The target is a domain protein from Lactobacillales.

Target sequence: MTTDVEKQDVTTVFWTNVEWHLENKGWTWRNAFGYQGSIYKQKQSNISLAKVQEVATKLGIDDYAILFEEIPEIREVSK

Starting antibody Fv, numbered sequentially along each chain: VH: EVQLVQSGAEVKKPGESLKISCKGSGYRFAVQNLGWVRQMPGKGLEWMGIIHMIDLETRYSPSFQGQVTISADKSITTAYLQWSSLKASDTAMYYCARATPKRALSYWGQGTLVTVSS VL: DIVMTQTPLSSPVTLGQPASISCRSSQSLDHDNDETYLSWLQQRPGQPPRLLIYDISKRASGVPDRFSGSGAGTDFTLKISRVEAEDVGVYYCMQFQRLTATFGGGTKVEIK

Backbone model:
């Protein structure tokens, strides 16, 4: 009945992907979002559709859906 | 399966232009960064620069700033490295590699040998 | 710029014996509360480099467990517990803290 557990909620997925894109651009949370960056870094902040749009625009992302897709490189596990 | 396939070897004369390519497949090319690495004959590895596929922004190593151009065409999943005027000192093997800050250079192309001689 | 210094430059090793390669950075690679972007590459003769170890100690896919990485701050080590013939080649450490990577000078491992 139960399966392996590695599922994350959508809020955590979103902020984890944001972190990935920040790191790929060489940005810090503070440089990208100022004071709010330290709060977003905790990956528990609620997200509204307006927030998703704001963040996507900041990152230069036109297809906001990529912020909710798994990025295999983030979750790659070595043996 | 992730693959990076580079264009074939080149023999050029000083002053000529050149554009070499790196075609990615087996992964979402448009969201993965790609870097270029030079290896001169008998020497170690040198970082040339990176392209951020999401927005096509580039960042060059200081030694290569203004010496080469990195670009990409996402519609054909291909990145490019180009020179407007080759020098004999550009003779080297050139690699593309899929790059992330956390994973370093996880996948490499087979290399493109560029020979520049008078 | 972060300079990566590798020792030794050459490591001739008897088949089946261990090898140890050191890499030192000119400044700490510890970053805030983030992961350290330190990796190891292997380049066999006539081949492109391949990723062996990332994030200091994590083996890339398909890398045998005889390869291990360790370290912190400015000092990092790659160990091969039992060198095999296929391990001949040049090993590079690499840091990637700020989208401008730097490589160590390389360590040639060869069978003695």
């Amino acid at each position: 009945m139960t399966t392996d557990v590695e599922k994350q909620d959508v809020t955590t997925v979103f902020w984890t992907n944001v972190e990935w894109h920040l790191e790929n651009k060489g940005w810090t949370w503070r440089n990208a979002f100022g004071y709010q960056g330290s709060i977003y870094k905790q990956k528990q902040s609620n997200i509204s559709l307006a927030k998703v749009q704001e963040v996507a625009t900041k990152l230069g992302i036109d297809d906001y859906a990529i912020l909710f897709e798994e990025i295999p490189e983030i979750r790659e596990v070595s043996k | 399966e992730v693959q990076l396939v580079q264009s074939g070897a080149e023999v050029k004369k000083p002053g000529e232009s050149l554009k070499i390519s790196c075609k990615g497949s087996g992964y979402r090319f448009a969201v993965q960064n790609l870097g270029w690495v030079r290896q001169m004959p008998g020497k170690g590895l040198e970082w040339m620069g990176i392209i951020h596929m999401i927005d096509l922004e580039t960042r060059y190593s200081p030694s290569f700033q203004g010496q080469v151009t990195i670009s990409a065409d996402k519609s054909i999943t291909t990145a490019y490295l180009q020179w407007s005027s080759l020098k004999a000192s550009d003779t080297a093997m050139y690699y593309c590699a899929r790059a992330t800050p956390k994973r370093a250079l996880s996948y490499w192309g087979q290399g493109t040998l560029v020979t520049v001689s008078s | 710029d972060i300079v990566m210094t590798q020792t030794p430059l050459s490591s001739p090793v008897t088949l089946g014996q261990p090898a140890s390669i050191s890499c030192r950075s000119s400044q700490s690679l510890d970053h805030d509360n983030d992961e350290t972007y330190l990796s190891w590459l292997q380049q066999r003769p006539g081949q492109p480099p391949r990723l062996l170890i990332y994030d200091i100690s994590k083996r890339a896919s398909g890398v045998p467990d005889r390869f291990s990485g360790s370290g912190a701050g400015t000092d990092f080590t790659l160990k091969i517990s039992r060198v095999e013939a296929e391990d001949v080649g040049v090993y590079y450490c690499m840091q990637f803290q700020r989208l401008t990577a730097t490589f160590g000078g390389g360590t040639k491992v060869e069978i003695k």

All structures and binding outcomes here are computed, not measured.

## Mutant 1

What happens on changing heavy arginine 103 to glycine and light asparagine 33 to serine?

Prediction: The mutant is predicted to bind more weakly and is set aside. In CDR-H3, Arg103 only grazes target Glu73 and Ile74, while light Asn33 has no stable contact. The mutant cannot be placed reliably, so contacts do not explain the loss.

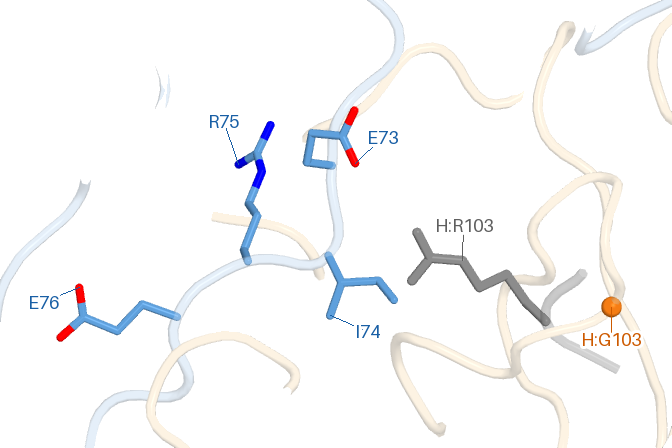
Heavy arginine 103 (old, gray) to glycine (new, orange), with target Glu73 through Glu76 (blue). Dashes in these pictures mark polar contacts in a single prediction; the text goes by what most predictions agree on, which may be fewer bonds.

## Mutant 2

What about heavy histidine 52 to asparagine with heavy arginine 98 to tyrosine?

Prediction: This pair is predicted to bind more tightly and becomes the parent sequence. In CDR-H2, Asn52 gives up histidine's hydrogen bond to the target Asn24 backbone, and in CDR-H3, Tyr98 loses the salt bridge to target Glu73. Heavy Arg28 also releases target Glu69. These losses leave the gain unexplained.

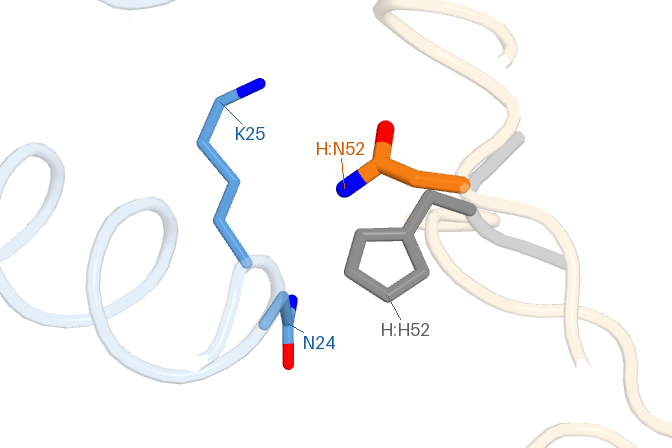
Heavy histidine 52 to asparagine, with target Asn24 and Lys25.

## Mutant 3

How does light leucine 99 to serine fare?

Prediction: It is predicted to bind more weakly, so leucine stays. Leu99, in CDR-L3, rests against target Asn24, Lys25 and Gly26 at a helix end. Serine instead hydrogen-bonds to the Asn24 backbone, and the binder shifts. One polar contact probably cannot replace the larger side chain's packing.

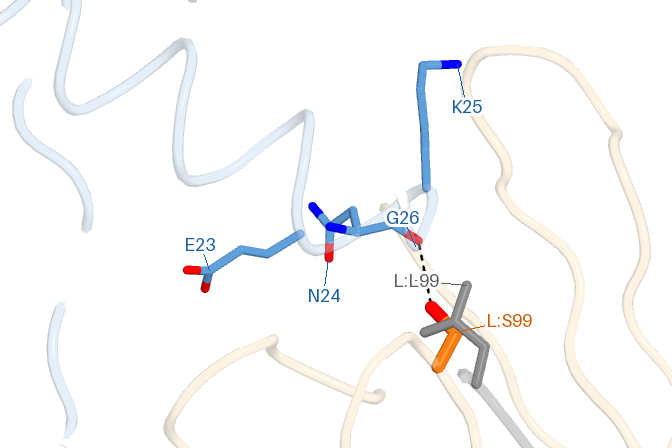
Light leucine 99 to serine, with target Glu23 through Gly26.

## Mutant 4

What does heavy lysine 102 to methionine do?

Prediction: Predicted binding is about the same, and lysine is kept. This CDR-H3 position trades a salt bridge with target Glu23 for packing against it as the pose moves, suggesting that the charge pair is dispensable.

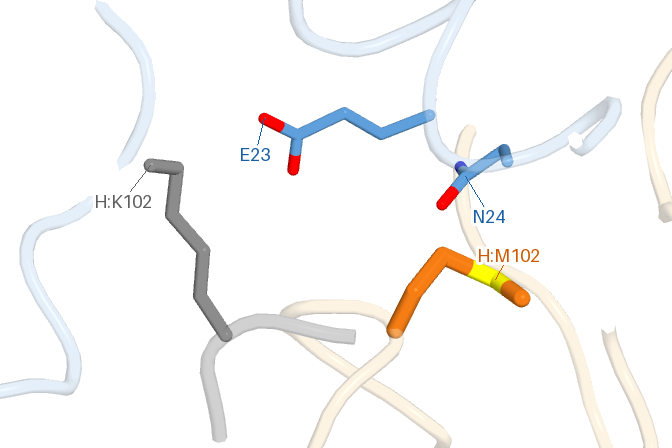
Heavy lysine 102 to methionine near target Glu23 and Asn24, with the old binder overlaid on the new pose.

## Mutant 5

What follows from changing heavy arginine 59, proline 101 and arginine 103 to tyrosine, and heavy tyrosine 107 to histidine?

Prediction: The mutant is predicted to bind much like the parent sequence, which stays. In a shifted pose, CDR-H3 Tyr101 and Tyr103 both meet target Trp20, and heavy His107 reaches target Val77. The new packing may merely offset heavy Arg103's lost salt bridge to target Glu76.

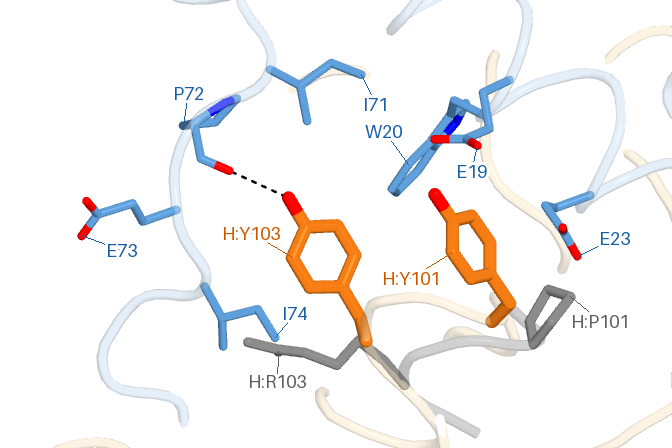
Heavy arginine 103 and proline 101 to tyrosine, with target Trp20, Glu23, Pro72 and Ile74.

## Mutant 6

What about heavy glutamate 57 to aspartate, plus light aspartate 34 to glycine, glutamate 35 to tyrosine and alanine 101 to isoleucine?

Prediction: Little change in binding is expected, and none is retained. Replacing Glu35 in CDR-L1 removes a like charge near target Glu23, but none of the four new residues holds a target contact.

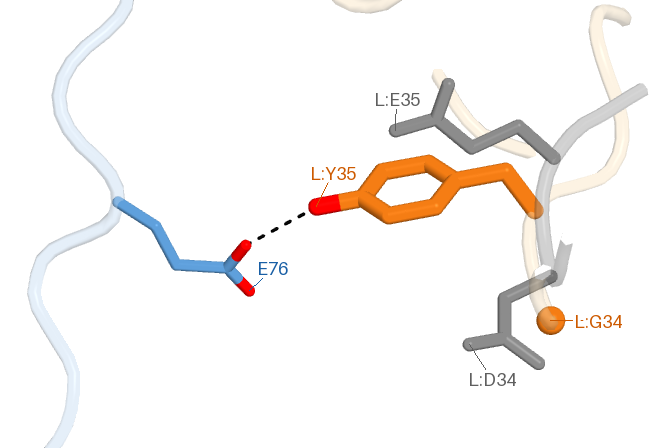
Light glutamate 35 to tyrosine and aspartate 34 to glycine, with target Glu76.

## Mutant 7

How do heavy valine 31 to asparagine, glutamine 32 to tyrosine and threonine 100 to serine combine with light asparagine 33 to aspartate?

Prediction: The combination is predicted to bind more tightly, and all four mutations enter the parent sequence. In CDR-H1, where valine had no lasting contact, Asn31 makes backbone hydrogen bonds to target Trp20 and Asn24 and another hydrogen bond to His21. Heavy Tyr32 lies against target Trp20, which glutamine only brushed, and hydrogen-bonds to Glu73.

Light Asp33 gains a salt bridge to target Lys41, and heavy Arg28 pairs with target Asp63 and Glu69. Polar and aromatic groups plausibly suit this mixed surface, though no single mutation can be credited.

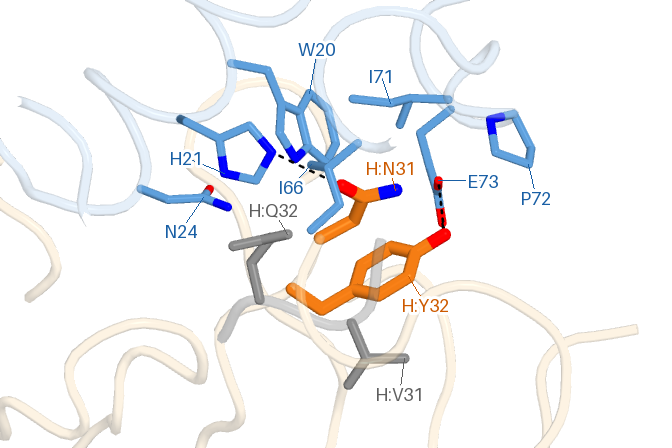
Heavy valine 31 to asparagine and glutamine 32 to tyrosine near target Trp20, His21, Asn24 and Glu73, with the old binder overlaid on the new pose.

## Mutant 8

What is the effect of heavy asparagine 33 to tyrosine?

Prediction: The mutant is predicted to bind far more weakly and is dropped. Asn33, in CDR-H1, sits against target Asn24 and hydrogen-bonds to its backbone. A bulky ring may not fit there, although the mutant yields no reliable structure to check.

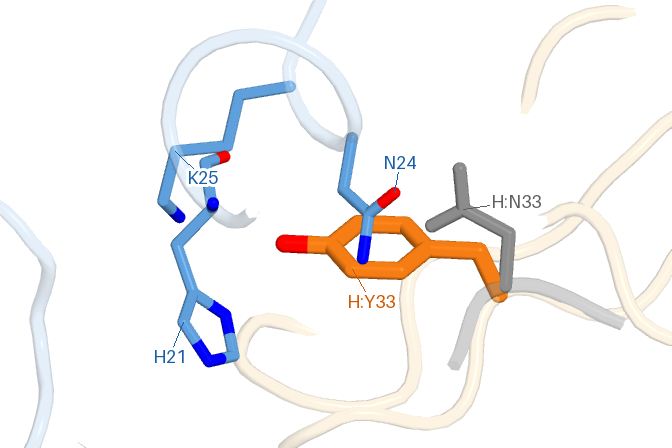
Heavy asparagine 33 to tyrosine, overlaid on the earlier pose, with target His21, Asn24 and Lys25.

## Mutant 9

What comes of heavy arginine 28 to leucine with heavy aspartate 55 to tryptophan?

Prediction: Much weaker binding is predicted, so neither is kept. CDR-H1 loses its salt bridges to target Asp63 and Glu69. In CDR-H2, Trp55 replaces a bridge to target Lys25 with broad packing, while heavy Glu57 takes over that lysine. The lost charge pairs may outweigh these gains, but the two mutations cannot be separated.

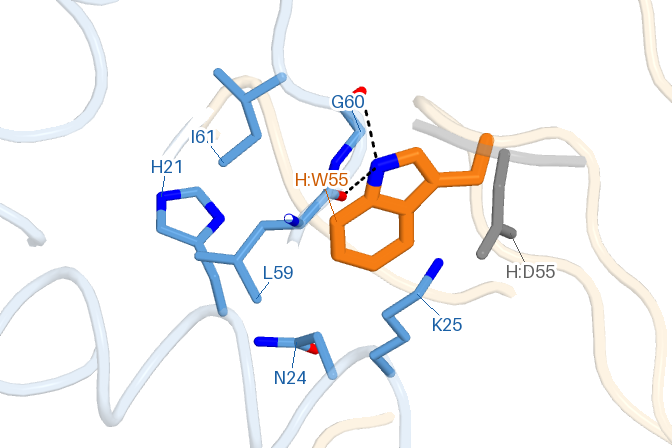
Heavy aspartate 55 to tryptophan, with target His21, Lys25, Leu59 and Gly60.

## Mutant 10

What does light aspartate 34 to glycine do alone?

Prediction: Modelled binding holds level, and the parent sequence stands. Neither residue at this CDR-L1 position steadily touches the target, which probably explains the indifference.

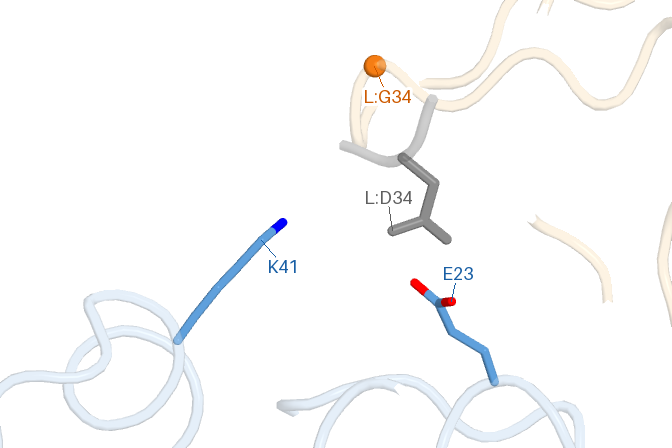
Light aspartate 34 to glycine, with target Glu23 and Lys41.

## Mutant 11

How does heavy tyrosine 98 to arginine fare?

Prediction: With arginine back, the antibody is predicted to bind more tightly and becomes the parent sequence. Where tyrosine had no stable partner, Arg98 forms a salt bridge with target Glu73, whose hydrogen bond passes from heavy Tyr32 to heavy Ser100. Charge pairing likely helps, hinting that mutant 2 improved despite losing this arginine.

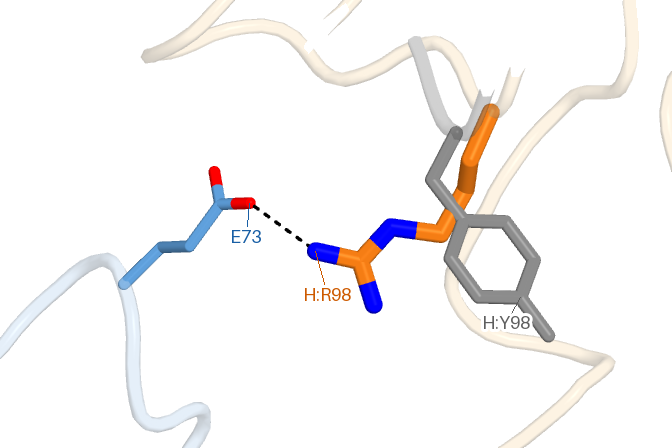
Heavy tyrosine 98 to arginine, with target Glu73.

## Mutant 12

What about heavy proline 101 to tyrosine by itself?

Prediction: It is predicted to bind about equally well, and proline remains. Pro101 touches target Trp20, Glu23 and Asn24, whereas tyrosine keeps only Trp20. Aromatic packing may make up for the narrower coverage.

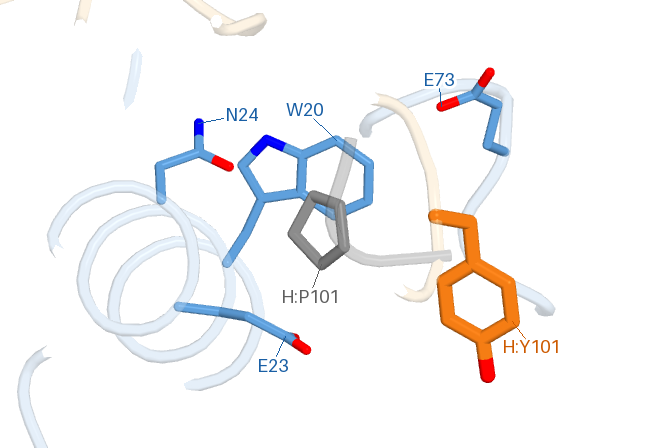
Heavy proline 101 to tyrosine, with target Trp20, Glu23 and Asn24.

## Mutant 13

What happens with heavy lysine 102 to tryptophan?

Prediction: Computed binding hardly moves, so lysine stays. Both residues lean on target Trp20, and tryptophan also reaches the nonpolar Ile74 and Val77. That extra target contact brings no evident benefit.

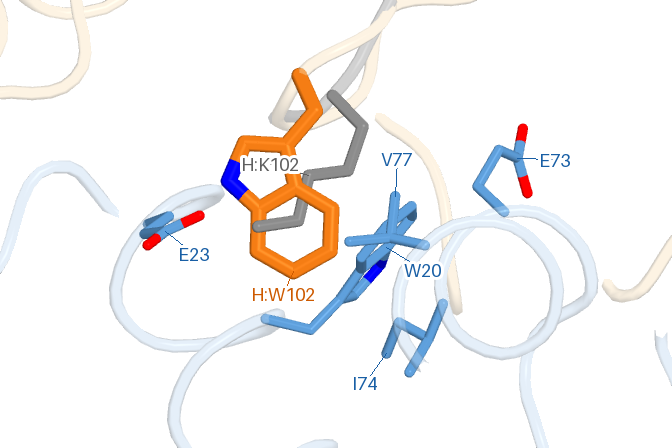
Heavy lysine 102 to tryptophan, with target Trp20, Ile74 and Val77.

## Mutant 14

How does light leucine 99 to phenylalanine compare?

Prediction: The two are predicted to bind similarly, and leucine is retained. Phenylalanine covers the same target residues, Asn24 through Gly26, although heavy Asn52 loses a hydrogen bond it now makes to the Asn24 backbone. Taken with serine's result, this suggests that the position prefers hydrophobic bulk.

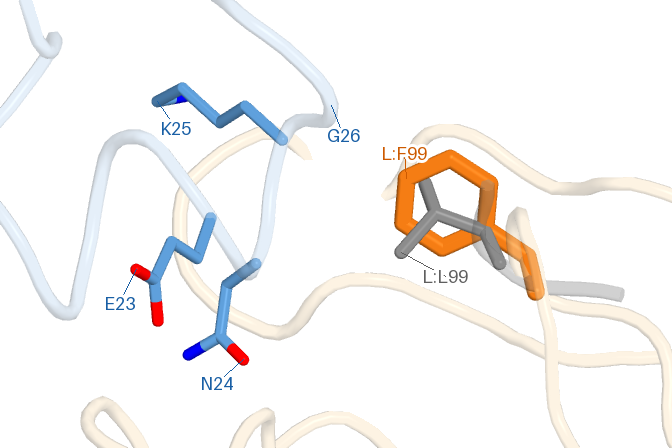
Light leucine 99 to phenylalanine, with target Glu23 through Gly26.

## Mutant 15

What results from heavy alanine 30 to isoleucine, asparagine 31 to isoleucine and methionine 53 to proline, plus light aspartate 30 to valine?

Prediction: No clear change in binding is predicted, and the parent sequence continues. Heavy Ile31 loses the hydrogen bond to target His21 but keeps the backbone bonds and adds packing against Trp20. Heavy Ile30 meets target Ile66, so nonpolar contact may compensate.

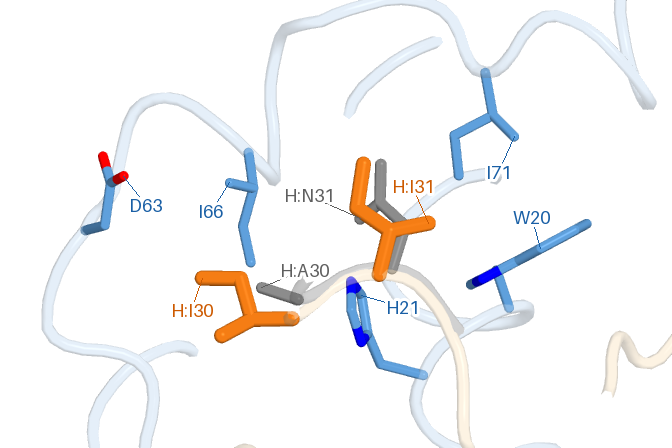
Heavy asparagine 31 and alanine 30 to isoleucine, with target Trp20, His21, Ile66 and Ile71.

## Mutant 16

What about heavy asparagine 31 to threonine, tyrosine 32 to arginine and asparagine 33 to arginine, with light leucine 99 to valine?

Prediction: This mutant is predicted to bind far more weakly and is discarded. All four original residues touch target Trp20 or Asn24, and no trustworthy pose emerges without them. Crowding at heavy position 33 would fit mutant 8, but any of the four could contribute.

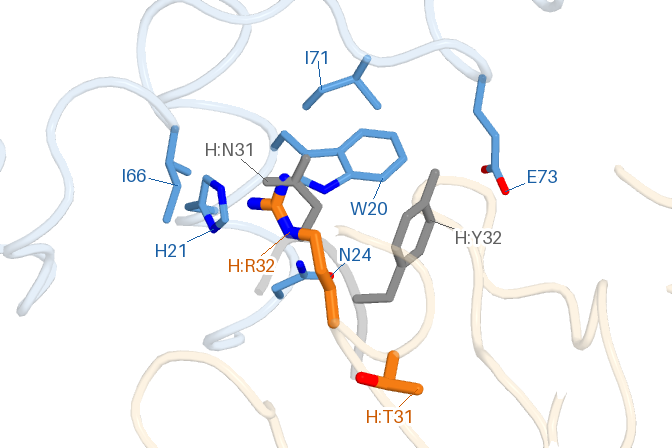
Heavy tyrosine 32 to arginine and asparagine 31 to threonine, overlaid on the earlier pose, with target Trp20, Asn24 and Glu73.

## Mutant 17

How does heavy asparagine 31 to isoleucine combine with light threonine 36 to asparagine, phenylalanine 96 to glycine and leucine 99 to serine?

Prediction: Weaker binding is expected, leaving the parent sequence in place. Light Ser99 again exchanges packing for a hydrogen bond to target Asn24. It is the likeliest cause, since heavy Ile31 is tolerated in mutant 15, though the other light mutations could act indirectly.

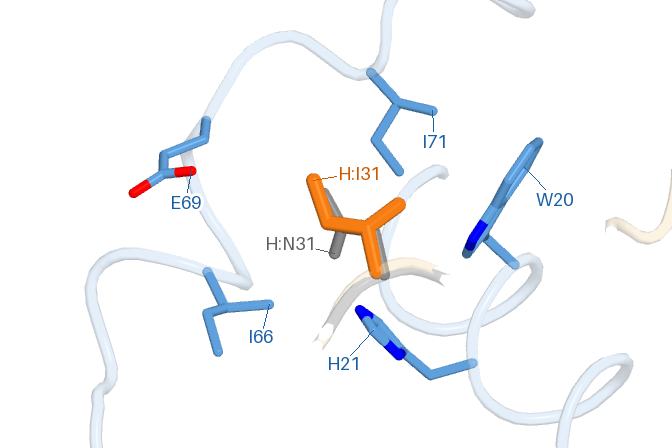
Heavy asparagine 31 to isoleucine, with target Trp20, His21 and Ile71.

## The resulting design

Mutant 11 is the best overall. It has a confidently modelled interface and is predicted to bind far more tightly than the start. It carries heavy Asn31, Tyr32, Asn52 and Ser100 and light Asp33, with heavy Arg98 restored.

Final sequence: VH: EVQLVQSGAEVKKPGESLKISCKGSGYRFANYNLGWVRQMPGKGLEWMGIINMIDLETRYSPSFQGQVTISADKSITTAYLQWSSLKASDTAMYYCARASPKRALSYWGQGTLVTVSS VL: DIVMTQTPLSSPVTLGQPASISCRSSQSLDHDDDETYLSWLQQRPGQPPRLLIYDISKRASGVPDRFSGSGAGTDFTLKISRVEAEDVGVYYCMQFQRLTATFGGGTKVEIK

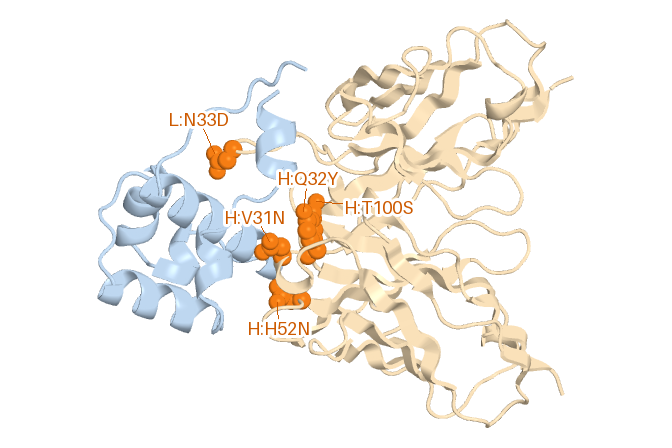
The final complex, with the target pale blue, the binder pale orange and side chains that differ from the start as orange spheres.

## What does this target want from a binder?

The predictions favor a close fit along the target helix bearing Trp20 and Asn24. Heavy position 31 supplies backbone hydrogen bonds as either asparagine or isoleucine, and the compact, polar heavy Asn33 and Asn52 bond to the target Asn24 backbone. Aromatic heavy Tyr32 joins heavy residues 100 to 102 around target Trp20, while leucine or phenylalanine at light position 99 covers the helix end.

Around this core, they favor complementary charges: heavy Arg98 for target Glu73 and, on evidence from combined mutations, heavy Arg28 for target Asp63 and Glu69 and heavy Asp55 for target Lys25.

They disfavor bulk at heavy position 33, serine at light position 99, and hydrophobic replacement of heavy Arg28 and Asp55 together. Heavy Gly103 paired with light Ser33 also fares poorly, and large aromatic rings at heavy positions 101 or 102 bring no predicted gain.